User: The target is a C-type lectin domain-containing protein from Ostreidae, the oyster family, and the binder is a 63-residue minibinder.
Target sequence: MLRLLAFCGVIATGLGGTCNTPWVNHADSCYLFVTHLKENWSEAVSMCTELGGYLVEIESAQEQQFLRNYATHQLHIPQGGAFGNGSFWIGGTDMLVEGNWFWLSTRQNFLYTDWYADSKEPNGGINENCAHLGSHVQFHWNDAECHLLYNFICESESIGGAPDVVG
Starting binder sequence: DDAAEIRRLRRQIRILIAQVNPILANLDNSPNPEEAARAVRSLIAQIRELRRKLREVEARARR

The predicted pose of the binder on its target:
Amino acid sequence: MLRLLAFCGVIATGLGGTCNTPWVNHADSCYLFVTHLKENWSEAVSMCTELGGYLVEIESAQEQQFLRNYATHQLHIPQGGAFGNGSFWIGGTDMLVEGNWFWLSTRQNFLYTDWYADSKEPNGGINENCAHLGSHVQFHWNDAECHLLYNFICESESIGGAPDVVG
Amino acid sequence: DDAAEIRRLRRQIRILIAQVNPILANLDNSPNPEEAARAVRSLIAQIRELRRKLREVEARARR
Repeated sequence: MLRLLAFCGVIATGLGGTCNTPWVNHADSCYLFVTHLKENWSEAVSMCTELGGYLVEIESAQEQQFLRNYATHQLHIPQGGAFGNGSFWIGGTDMLVEGNWFWLSTRQNFLYTDWYADSKEPNGGINENCAHLGSHVQFHWNDAECHLLYNFICESESIGGAPDVVG
Repeated sequence: DDAAEIRRLRRQIRILIAQVNPILANLDNSPNPEEAARAVRSLIAQIRELRRKLREVEARARR
């Protein structure tokens, strides 16, 4: 869908990636960085769904690098900064089987990962079943208790911007 | 009829999402970020209820 609303930021030309503000485009996806509205993991999942997307799923190094760069350069969150303030929930969980991480929306097991300290078994055990990008660890992934309150990132497909309704 | 109700519910959801987006876009610059966050949560709750009703009407229309 081609949205030609009175958007003076019509800078991108002829690509399949357009997004409704405040969602930002990268490749064939739109991303919404929700800061200053911290939620637990389940509520973050729900909010992304209600907005027509899903809690972000990171499937490549290119996607990870985009998210890190945006948080650092556009949102000005320093890498290695203070704990928690710059952390973002992402859509990965091992709630069904401890240690078996999968993306909630696509139901695919993790293939690409970027865990802090390069570990497939985060040290949180049975109580830390939700993944986040931690600014204090340079936006590598870490597990945490799902009730903690973090920022979050929603994702959607960029075919005409953020989806209106997801059935 | 059910088709009209489905169109009406989808339109209402789009209107509410359009109200959420500018609040989120300006949350960093809000003079009262807790009030803005409450407004977003309230709008999300309304969207959630409309989506629930939409699923009910869609299920009914398929029968």
Structures and outcomes here are all computed, not measured: a model judges whether a change strengthens, weakens or preserves binding. The starting design is the first incumbent. In the first design, arginine 41 to methionine comes with leucine 54 to phenylalanine, both in the binder's second helix. What happens?

Reply: The modelled interface deteriorates badly, so the incumbent stays. Arg41 of the binder packs against target Leu37, hydrogen-bonds to the backbone of target Lys38 and forms a salt bridge with target Glu39. Met41 keeps the Leu37 contact and adds target Met47, but it can't replace the polar links. Phe54 gains packing on target Val166, where Leu54 has no steady contact. A likely reason for the drop is the loss of a positive charge beside Glu39, though the two substitutions aren't separated.

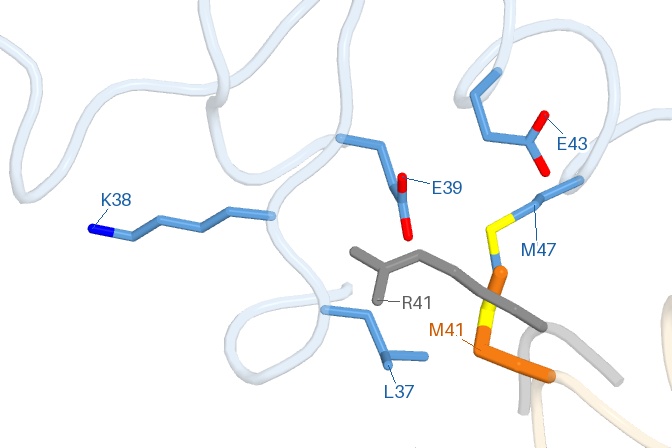
Arginine 41 to methionine, with the old side chain gray, the new one orange, and target residues Leu37, Lys38, Glu39, Glu43 and Met47 blue. Throughout, dashed lines are the polar contacts of just the one model drawn; the discussion ignores those that don't recur across predictions.

User: Next, asparagine 21 to aspartate, in the first helix, and aspartate 28 to tyrosine, in the loop between the helices. Does the aromatic ring help?

Reply: The predicted effect is negative, and neither substitution is carried forward. Asp21 still packs on target Pro22, as Asn21 does. The clearer change is at position 28: Asp28 hydrogen-bonds to target Thr35 and His36 and packs on His36, whereas Tyr28 packs on His36 and Leu75 without those hydrogen bonds. Tyrosine's extra packing surface perhaps doesn't repay the lost polar contacts.

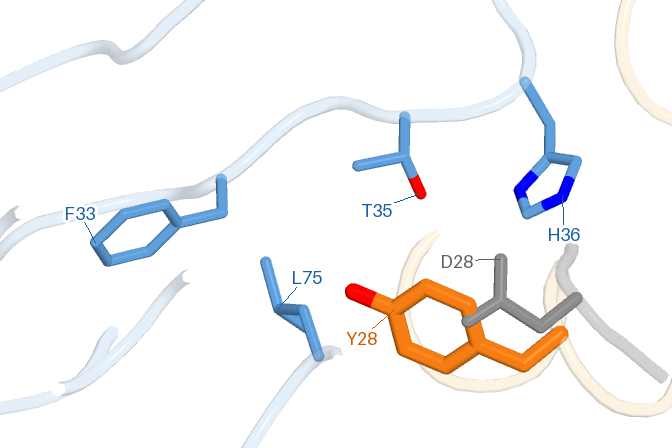
Aspartate 28 to tyrosine, shown with target residues Phe33, Thr35, His36 and Leu75.

User: What about isoleucine 13 to glutamine in helix 1, paired with arginine 51 to phenylalanine in helix 2?

Reply: Predicted affinity is lower, and the incumbent is unchanged. In the incumbent, Arg51 packs on target Glu50, forms a salt bridge with it and hydrogen-bonds to its backbone. Phe51 retains only the packing, probably because an uncharged ring can't pair with an acid. Ile13 merely grazes target Val165, and Gln13 finds no steady partner. Elsewhere, binder Asp28 stops packing on target His36, and binder Arg48 loses its hydrogen bond to target Ser46.

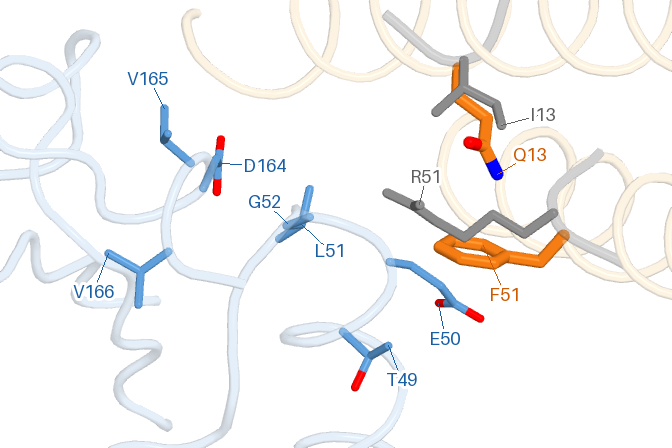
Arginine 51 to phenylalanine and isoleucine 13 to glutamine, near target residues Thr49, Glu50, Leu51, Gly52, Asp164, Val165 and Val166.

User: Suppose position 51 becomes polar instead: arginine 51 to glutamine, together with leucine 24 to lysine in helix 1.

Reply: Predicted affinity falls a long way, and the incumbent holds. The model can't place this design reliably, so its new contacts can't be read. What is at stake is clear enough: Arg51's three kinds of contact with target Glu50, and Leu24's light touches on target Leu32, Val34, Leu37 and Leu51. Lysine's charge is probably unwelcome among those greasy side chains, but glutamine's loss of charge at 51 could matter as well.

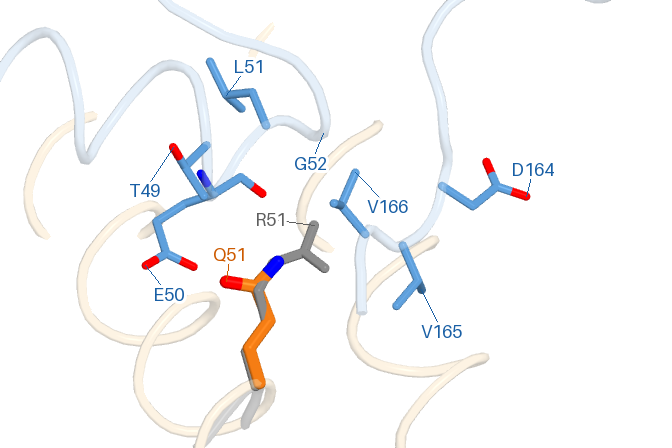
Arginine 51 to glutamine, laid onto the earlier design's pose, with target residues Thr49, Glu50, Leu51, Gly52, Asp164, Val165 and Val166.

User: And a small side chain there? This design has arginine 51 to alanine, plus isoleucine 17 to leucine in helix 1.

Reply: It is predicted to bind less well than the incumbent, which stays in place. Leu17 packs on target Leu51 just as Ile17 does. Ala51, however, only brushes target Glu50, being too short and uncharged to restore arginine's salt bridge. Two contacts also vanish away from that site: binder Val20 on target Leu51, and binder Asp28 on target His36. The loss at 51 is the plainest suspect, not a proven one.

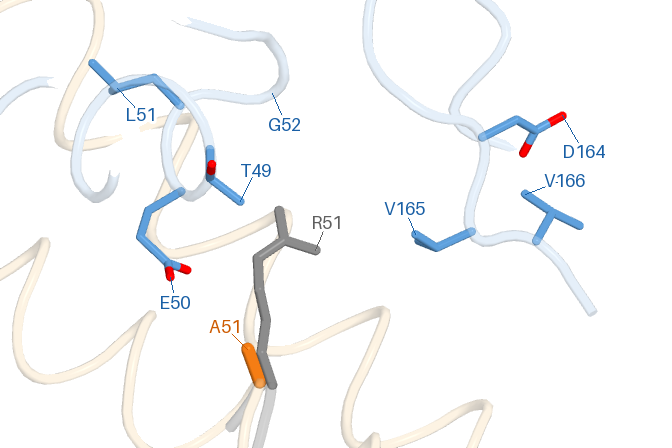
Arginine 51 to alanine, beside target residues Thr49, Glu50, Leu51, Gly52, Asp164, Val165 and Val166.

User: Now arginine 51 to aspartate, which reverses the charge, with alanine 25 to proline near the end of helix 1.

Reply: The modelled interface deteriorates sharply; neither substitution is kept. No trustworthy pose emerges, so only the old contacts can be discussed. Ala25 packs on target Pro22, and Arg51 grips target Glu50. Asp51 would set a negative charge near another negative charge, which probably repels. The proline may do harm too, and this design can't divide the blame.

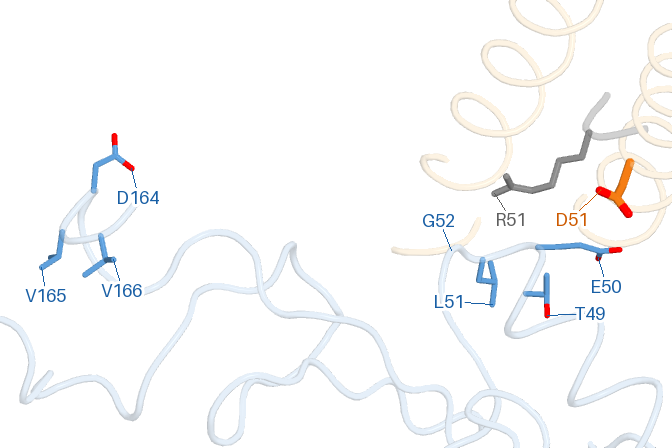
Arginine 51 to aspartate, with target residues Thr49, Glu50, Leu51, Gly52, Asp164, Val165 and Val166.

User: Back to the loop: leucine 27 to asparagine and aspartate 28 to glutamine. Does a more polar pair suit it?

Reply: The predicted effect is negative, so Leu27 and Asp28 remain. Asn27 gives up leucine's packing on target His36 for a hydrogen bond to the backbone of target Thr35. Gln28 only skims Thr35, His36 and Leu75, where Asp28 has hydrogen bonds to the first two and packs on His36. One new hydrogen bond seems poor compensation for the contact lost around His36.

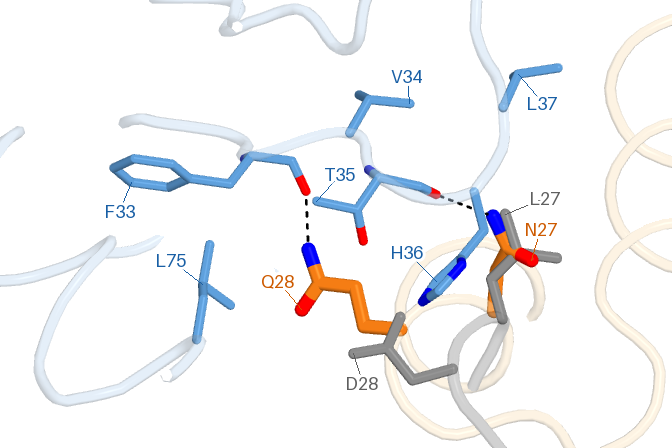
Aspartate 28 to glutamine and leucine 27 to asparagine, around target residues Phe33, Val34, Thr35, His36, Leu37 and Leu75.

User: Could position 51 accept another positive charge? Here arginine 51 to lysine accompanies isoleucine 17 to arginine.

Reply: Predicted affinity is again lower, and the incumbent survives. Lys51 preserves the packing and the salt bridge with target Glu50 but not the hydrogen bond to its backbone. Arg17 still packs on target Leu51 and gains a hydrogen bond to Glu50's backbone. On paper the exchange looks nearly even, so the contacts don't fully explain the result. Placing a charge where greasy Ile17 meets Leu51 may carry a cost.

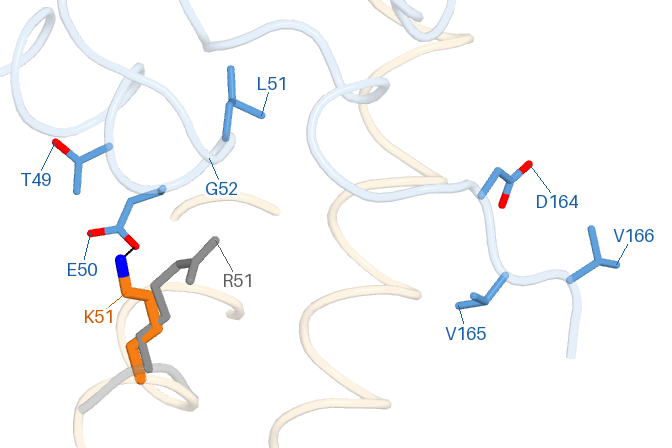
Arginine 51 to lysine, shown with target residues Thr49, Glu50, Leu51, Gly52, Asp164, Val165 and Val166.

User: Two helix 1 substitutions come next: isoleucine 13 to arginine and asparagine 21 to isoleucine.

Reply: This design is predicted to be worse, and the incumbent is retained. Arg13 does form a new salt bridge with target Glu50, and Ile21 still packs on target Pro22. Yet binder Ile17 loses its packing on target Leu51, and binder Ile44 loses its packing on both Glu50 and Leu51. The new charge pair probably doesn't make up for that lost packing. Which substitution disturbs it remains unclear.

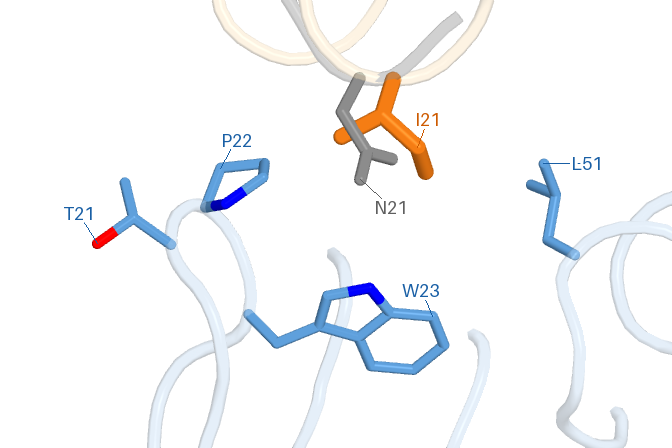
Asparagine 21 to isoleucine, near target residues Thr21, Pro22, Trp23 and Leu51.

User: In helix 2, what follows from isoleucine 47 to tyrosine with arginine 48 to lysine?

Reply: The predicted effect is strongly negative, and the incumbent doesn't change. Ile47 packs on target Glu50. Arg48 packs there too, forms salt bridges with target Glu43 and Glu50, and hydrogen-bonds to target Ser46. The new design has no dependable pose, so the fate of those contacts is unknown. Lysine keeps the positive charge, so loss of charge can't be the explanation; tyrosine's greater bulk at 47 might be.

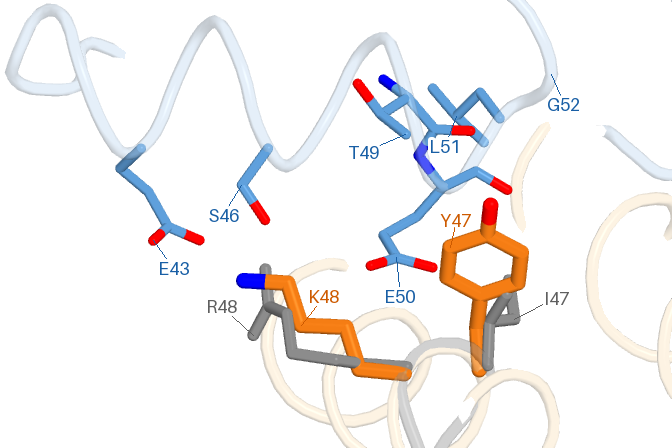
Arginine 48 to lysine and isoleucine 47 to tyrosine, laid onto the earlier design's pose, with target residues Glu43, Ser46, Thr49, Glu50, Leu51 and Gly52.

User: Then consider arginine 41 to asparagine alongside arginine 48 to phenylalanine.

Reply: The modelled interface suffers a large loss, and both arginines stay. In the incumbent, Arg41 pairs with target Glu39, while Arg48 pairs with target Glu43 and Glu50. Asparagine and phenylalanine are both uncharged, so neither can rebuild a salt bridge, which is the likely trouble. The model doesn't settle on a pose, leaving any replacement contacts unknown.

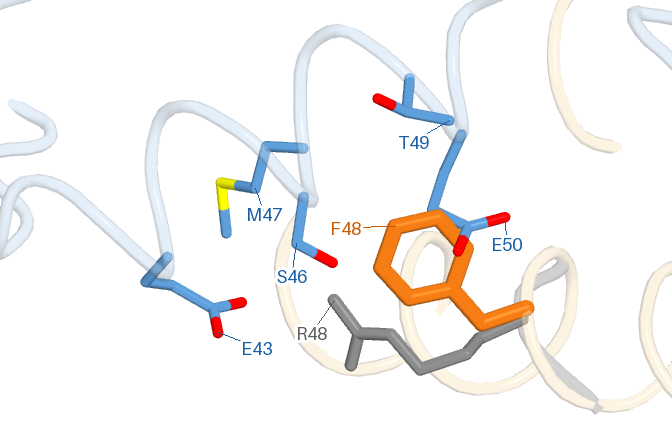
Arginine 48 to phenylalanine, laid onto the earlier design's pose, beside target residues Glu43, Ser46, Met47, Thr49 and Glu50.

User: How does arginine 51 to methionine fare, joined by arginine 10 to tyrosine in helix 1?

Reply: Much worse by prediction, so the incumbent stands. Methionine is long but uncharged, and so can't form Arg51's salt bridge with target Glu50. Arg10 has little to lose, since it only glances against target Val165. With no reliable pose for the new design, the contribution of Tyr10 can't be judged.

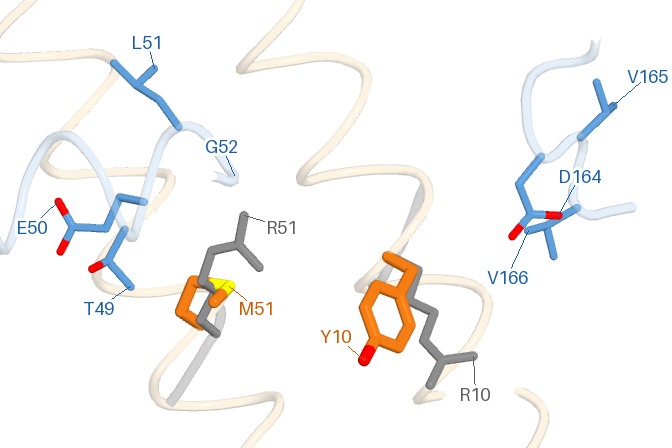
Arginine 51 to methionine and arginine 10 to tyrosine, near target residues Thr49, Glu50, Leu51, Gly52, Asp164, Val165 and Val166.

User: The next design makes two conservative substitutions: aspartate 28 to glutamate in the loop and isoleucine 44 to valine in helix 2.

Reply: The modelled interface improves, and this design becomes the incumbent. The contact list doesn't show why. Glu28 packs on target His36 but lacks Asp28's hydrogen bonds to Thr35 and His36. Val44 packs on target Met47 and Glu50 but no longer on Leu51. Both substitutions preserve the character of the side chain, acidic at 28 and greasy at 44, and both are carried forward. Their separate effects are unknown.

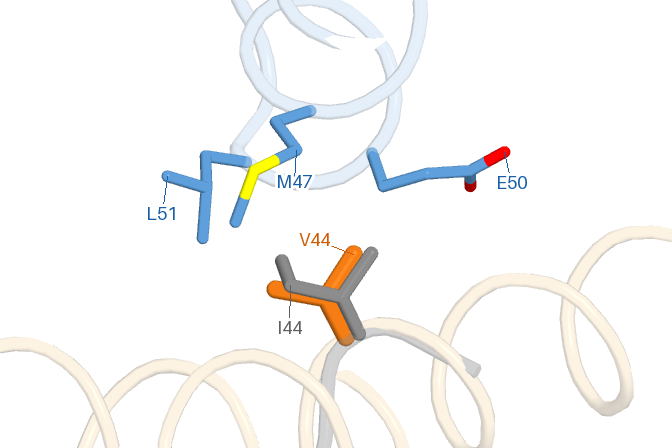
Isoleucine 44 to valine, with target residues Met47, Glu50 and Leu51.

User: Starting from that incumbent, what do isoleucine 13 to glutamate and alanine 25 to serine do in helix 1?

Reply: Predicted affinity drops heavily, and neither is adopted. Neither Ile13 nor Glu13 has a steady target contact. Ala25 packs on target Pro22, but Ser25 only touches Thr21 and Pro22 lightly. The whole pose shifts. Glu28 gains a hydrogen bond to target Thr35, while binder Pro33 and Ala37 pack on target His36 and Leu37 respectively. Against that, Val20 loses Leu51, Glu28 loses its packing on His36, and Arg41 loses its hydrogen bond to Lys38's backbone. Serine's polarity may suit Pro22 less well, but the shift blurs any single cause.

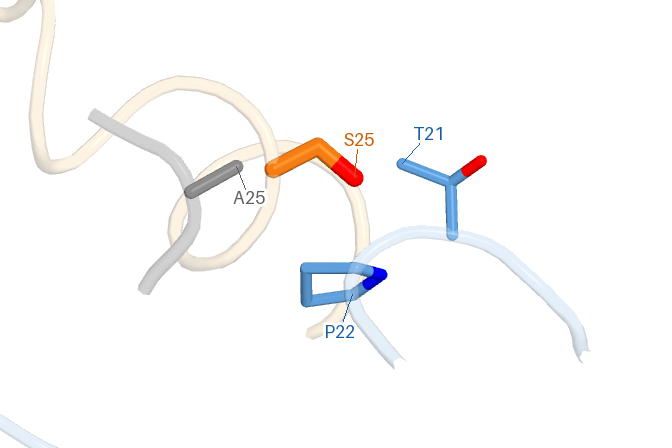
Alanine 25 to serine, shown with target residues Thr21 and Pro22.

User: What if valine 44 becomes tyrosine and isoleucine 47 becomes histidine, both in helix 2?

Reply: The predicted effect is negative, and large; Val44 and Ile47 are kept. Val44 packs on target Met47 and Glu50, and Ile47 on Glu50. The model offers no dependable pose for the replacements. Tyrosine is far bulkier than valine, so crowding at 44 is a reasonable guess, but histidine at 47 could be equally responsible.

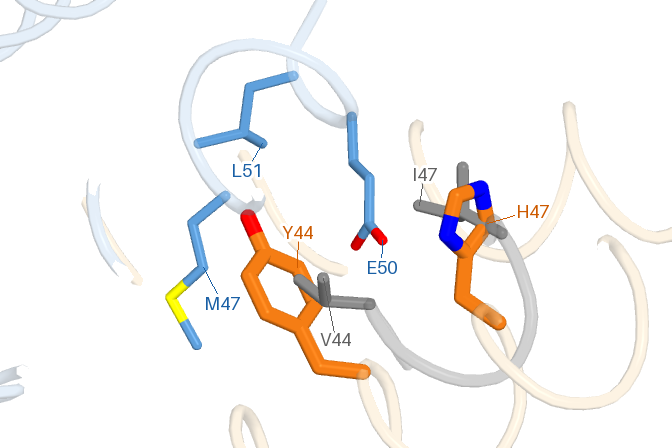
Valine 44 to tyrosine and isoleucine 47 to histidine, around target residues Met47, Glu50 and Leu51.

User: Now leucine 27 to isoleucine in the loop, with proline 33 to leucine at the start of helix 2.

Reply: Predicted affinity is higher, and both substitutions enter the incumbent. Ile27 packs on target His36, as Leu27 does. Pro33 has no steady target contact, whereas Leu33 packs on His36. That extra greasy contact may account for the gain, although Ile27 can't be ruled out as a contributor.

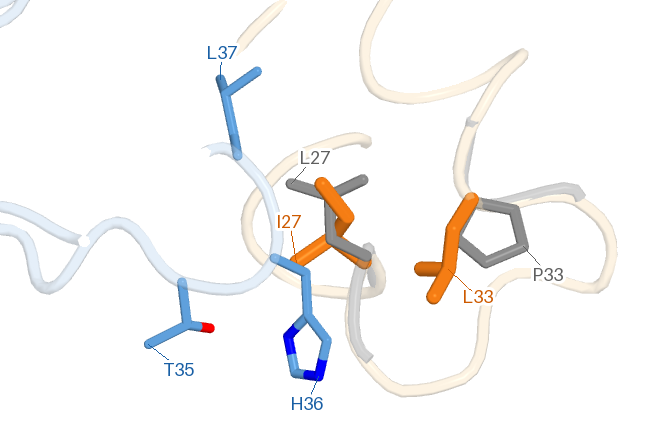
Leucine 27 to isoleucine and proline 33 to leucine, near target residues Thr35, His36 and Leu37.

User: From there, the binder's own proline 22 becomes glutamate in helix 1, and alanine 37 becomes glutamine in helix 2. What changes?

Reply: The modelled interface improves again, giving a new incumbent. Ala37 only grazes target His36 and Leu37; Gln37 packs on Leu37 and hydrogen-bonds to His36's backbone. Glutamine's longer, polar side chain plausibly helps here. Position 22 has no steady target contact before or after. Binder Asn21 also gains a hydrogen bond to target Trp23, while Leu33 loses its packing on His36 and Arg41 its packing on Leu37. The gain therefore comes with some rearrangement, and the pair isn't separated.

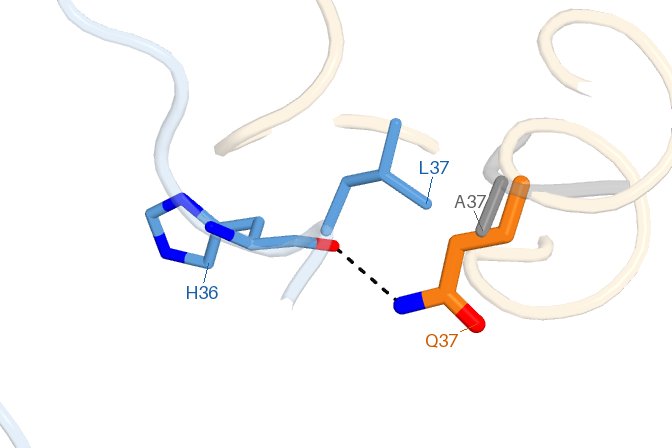
Alanine 37 to glutamine, with target residues His36 and Leu37.

User: Which design is best overall, and how does it compare with the start?

Reply: This latest incumbent is the best, with a large predicted improvement over the starting design. It carries glutamate 22, isoleucine 27, glutamate 28, leucine 33, glutamine 37 and valine 44.
Final binder sequence: DDAAEIRRLRRQIRILIAQVNEILANIENSPNLEEAQRAVRSLVAQIRELRRKLREVEARARR

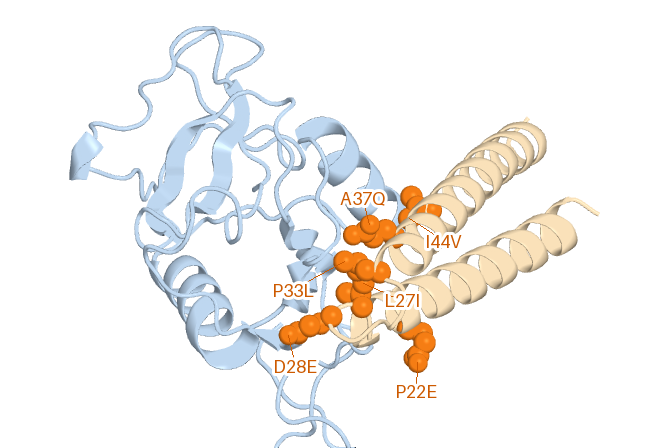
The whole final complex, with the target pale blue, the binder pale orange, and the side chains that differ from the start as orange spheres.

User: So what does this target want from a binder?

Reply: The predictions favor positive charge facing the target's acidic residues. Arg41 pairs with Glu39, Arg48 with Glu43 and Glu50, and Arg51 with Glu50. Every replacement tried at these positions accompanies a predicted loss, even lysine at 48 and 51, so arginine is the safest choice. Each of those designs also carries a second substitution, so the cost of any one remains uncertain.

Between the charges, the interface favors compact, greasy side chains. Ile17 and Val20 pack on target Leu51, Leu24 on Leu32, Val44 on Met47 and Glu50, and Ile47 on Glu50. Valine at 44 belongs to an improved design, while tyrosine there belongs to a much poorer one. Ala25 sits against target Pro22, and neither proline nor serine appears in a successful replacement.

Around target His36 and Leu37, the favored set is isoleucine at 27, glutamate at 28, glutamine at 37 and valine at 40. Asn21 is worth keeping for its contacts with Pro22 and Trp23.

What to avoid is removing the arginines, placing an acid opposite Glu50, or putting bulk or charge into the greasy patches. A new contact alone is no guarantee: several poorer designs gain one while losing others. All of this is what the predictions favor; whether any of these designs really binds is unknown.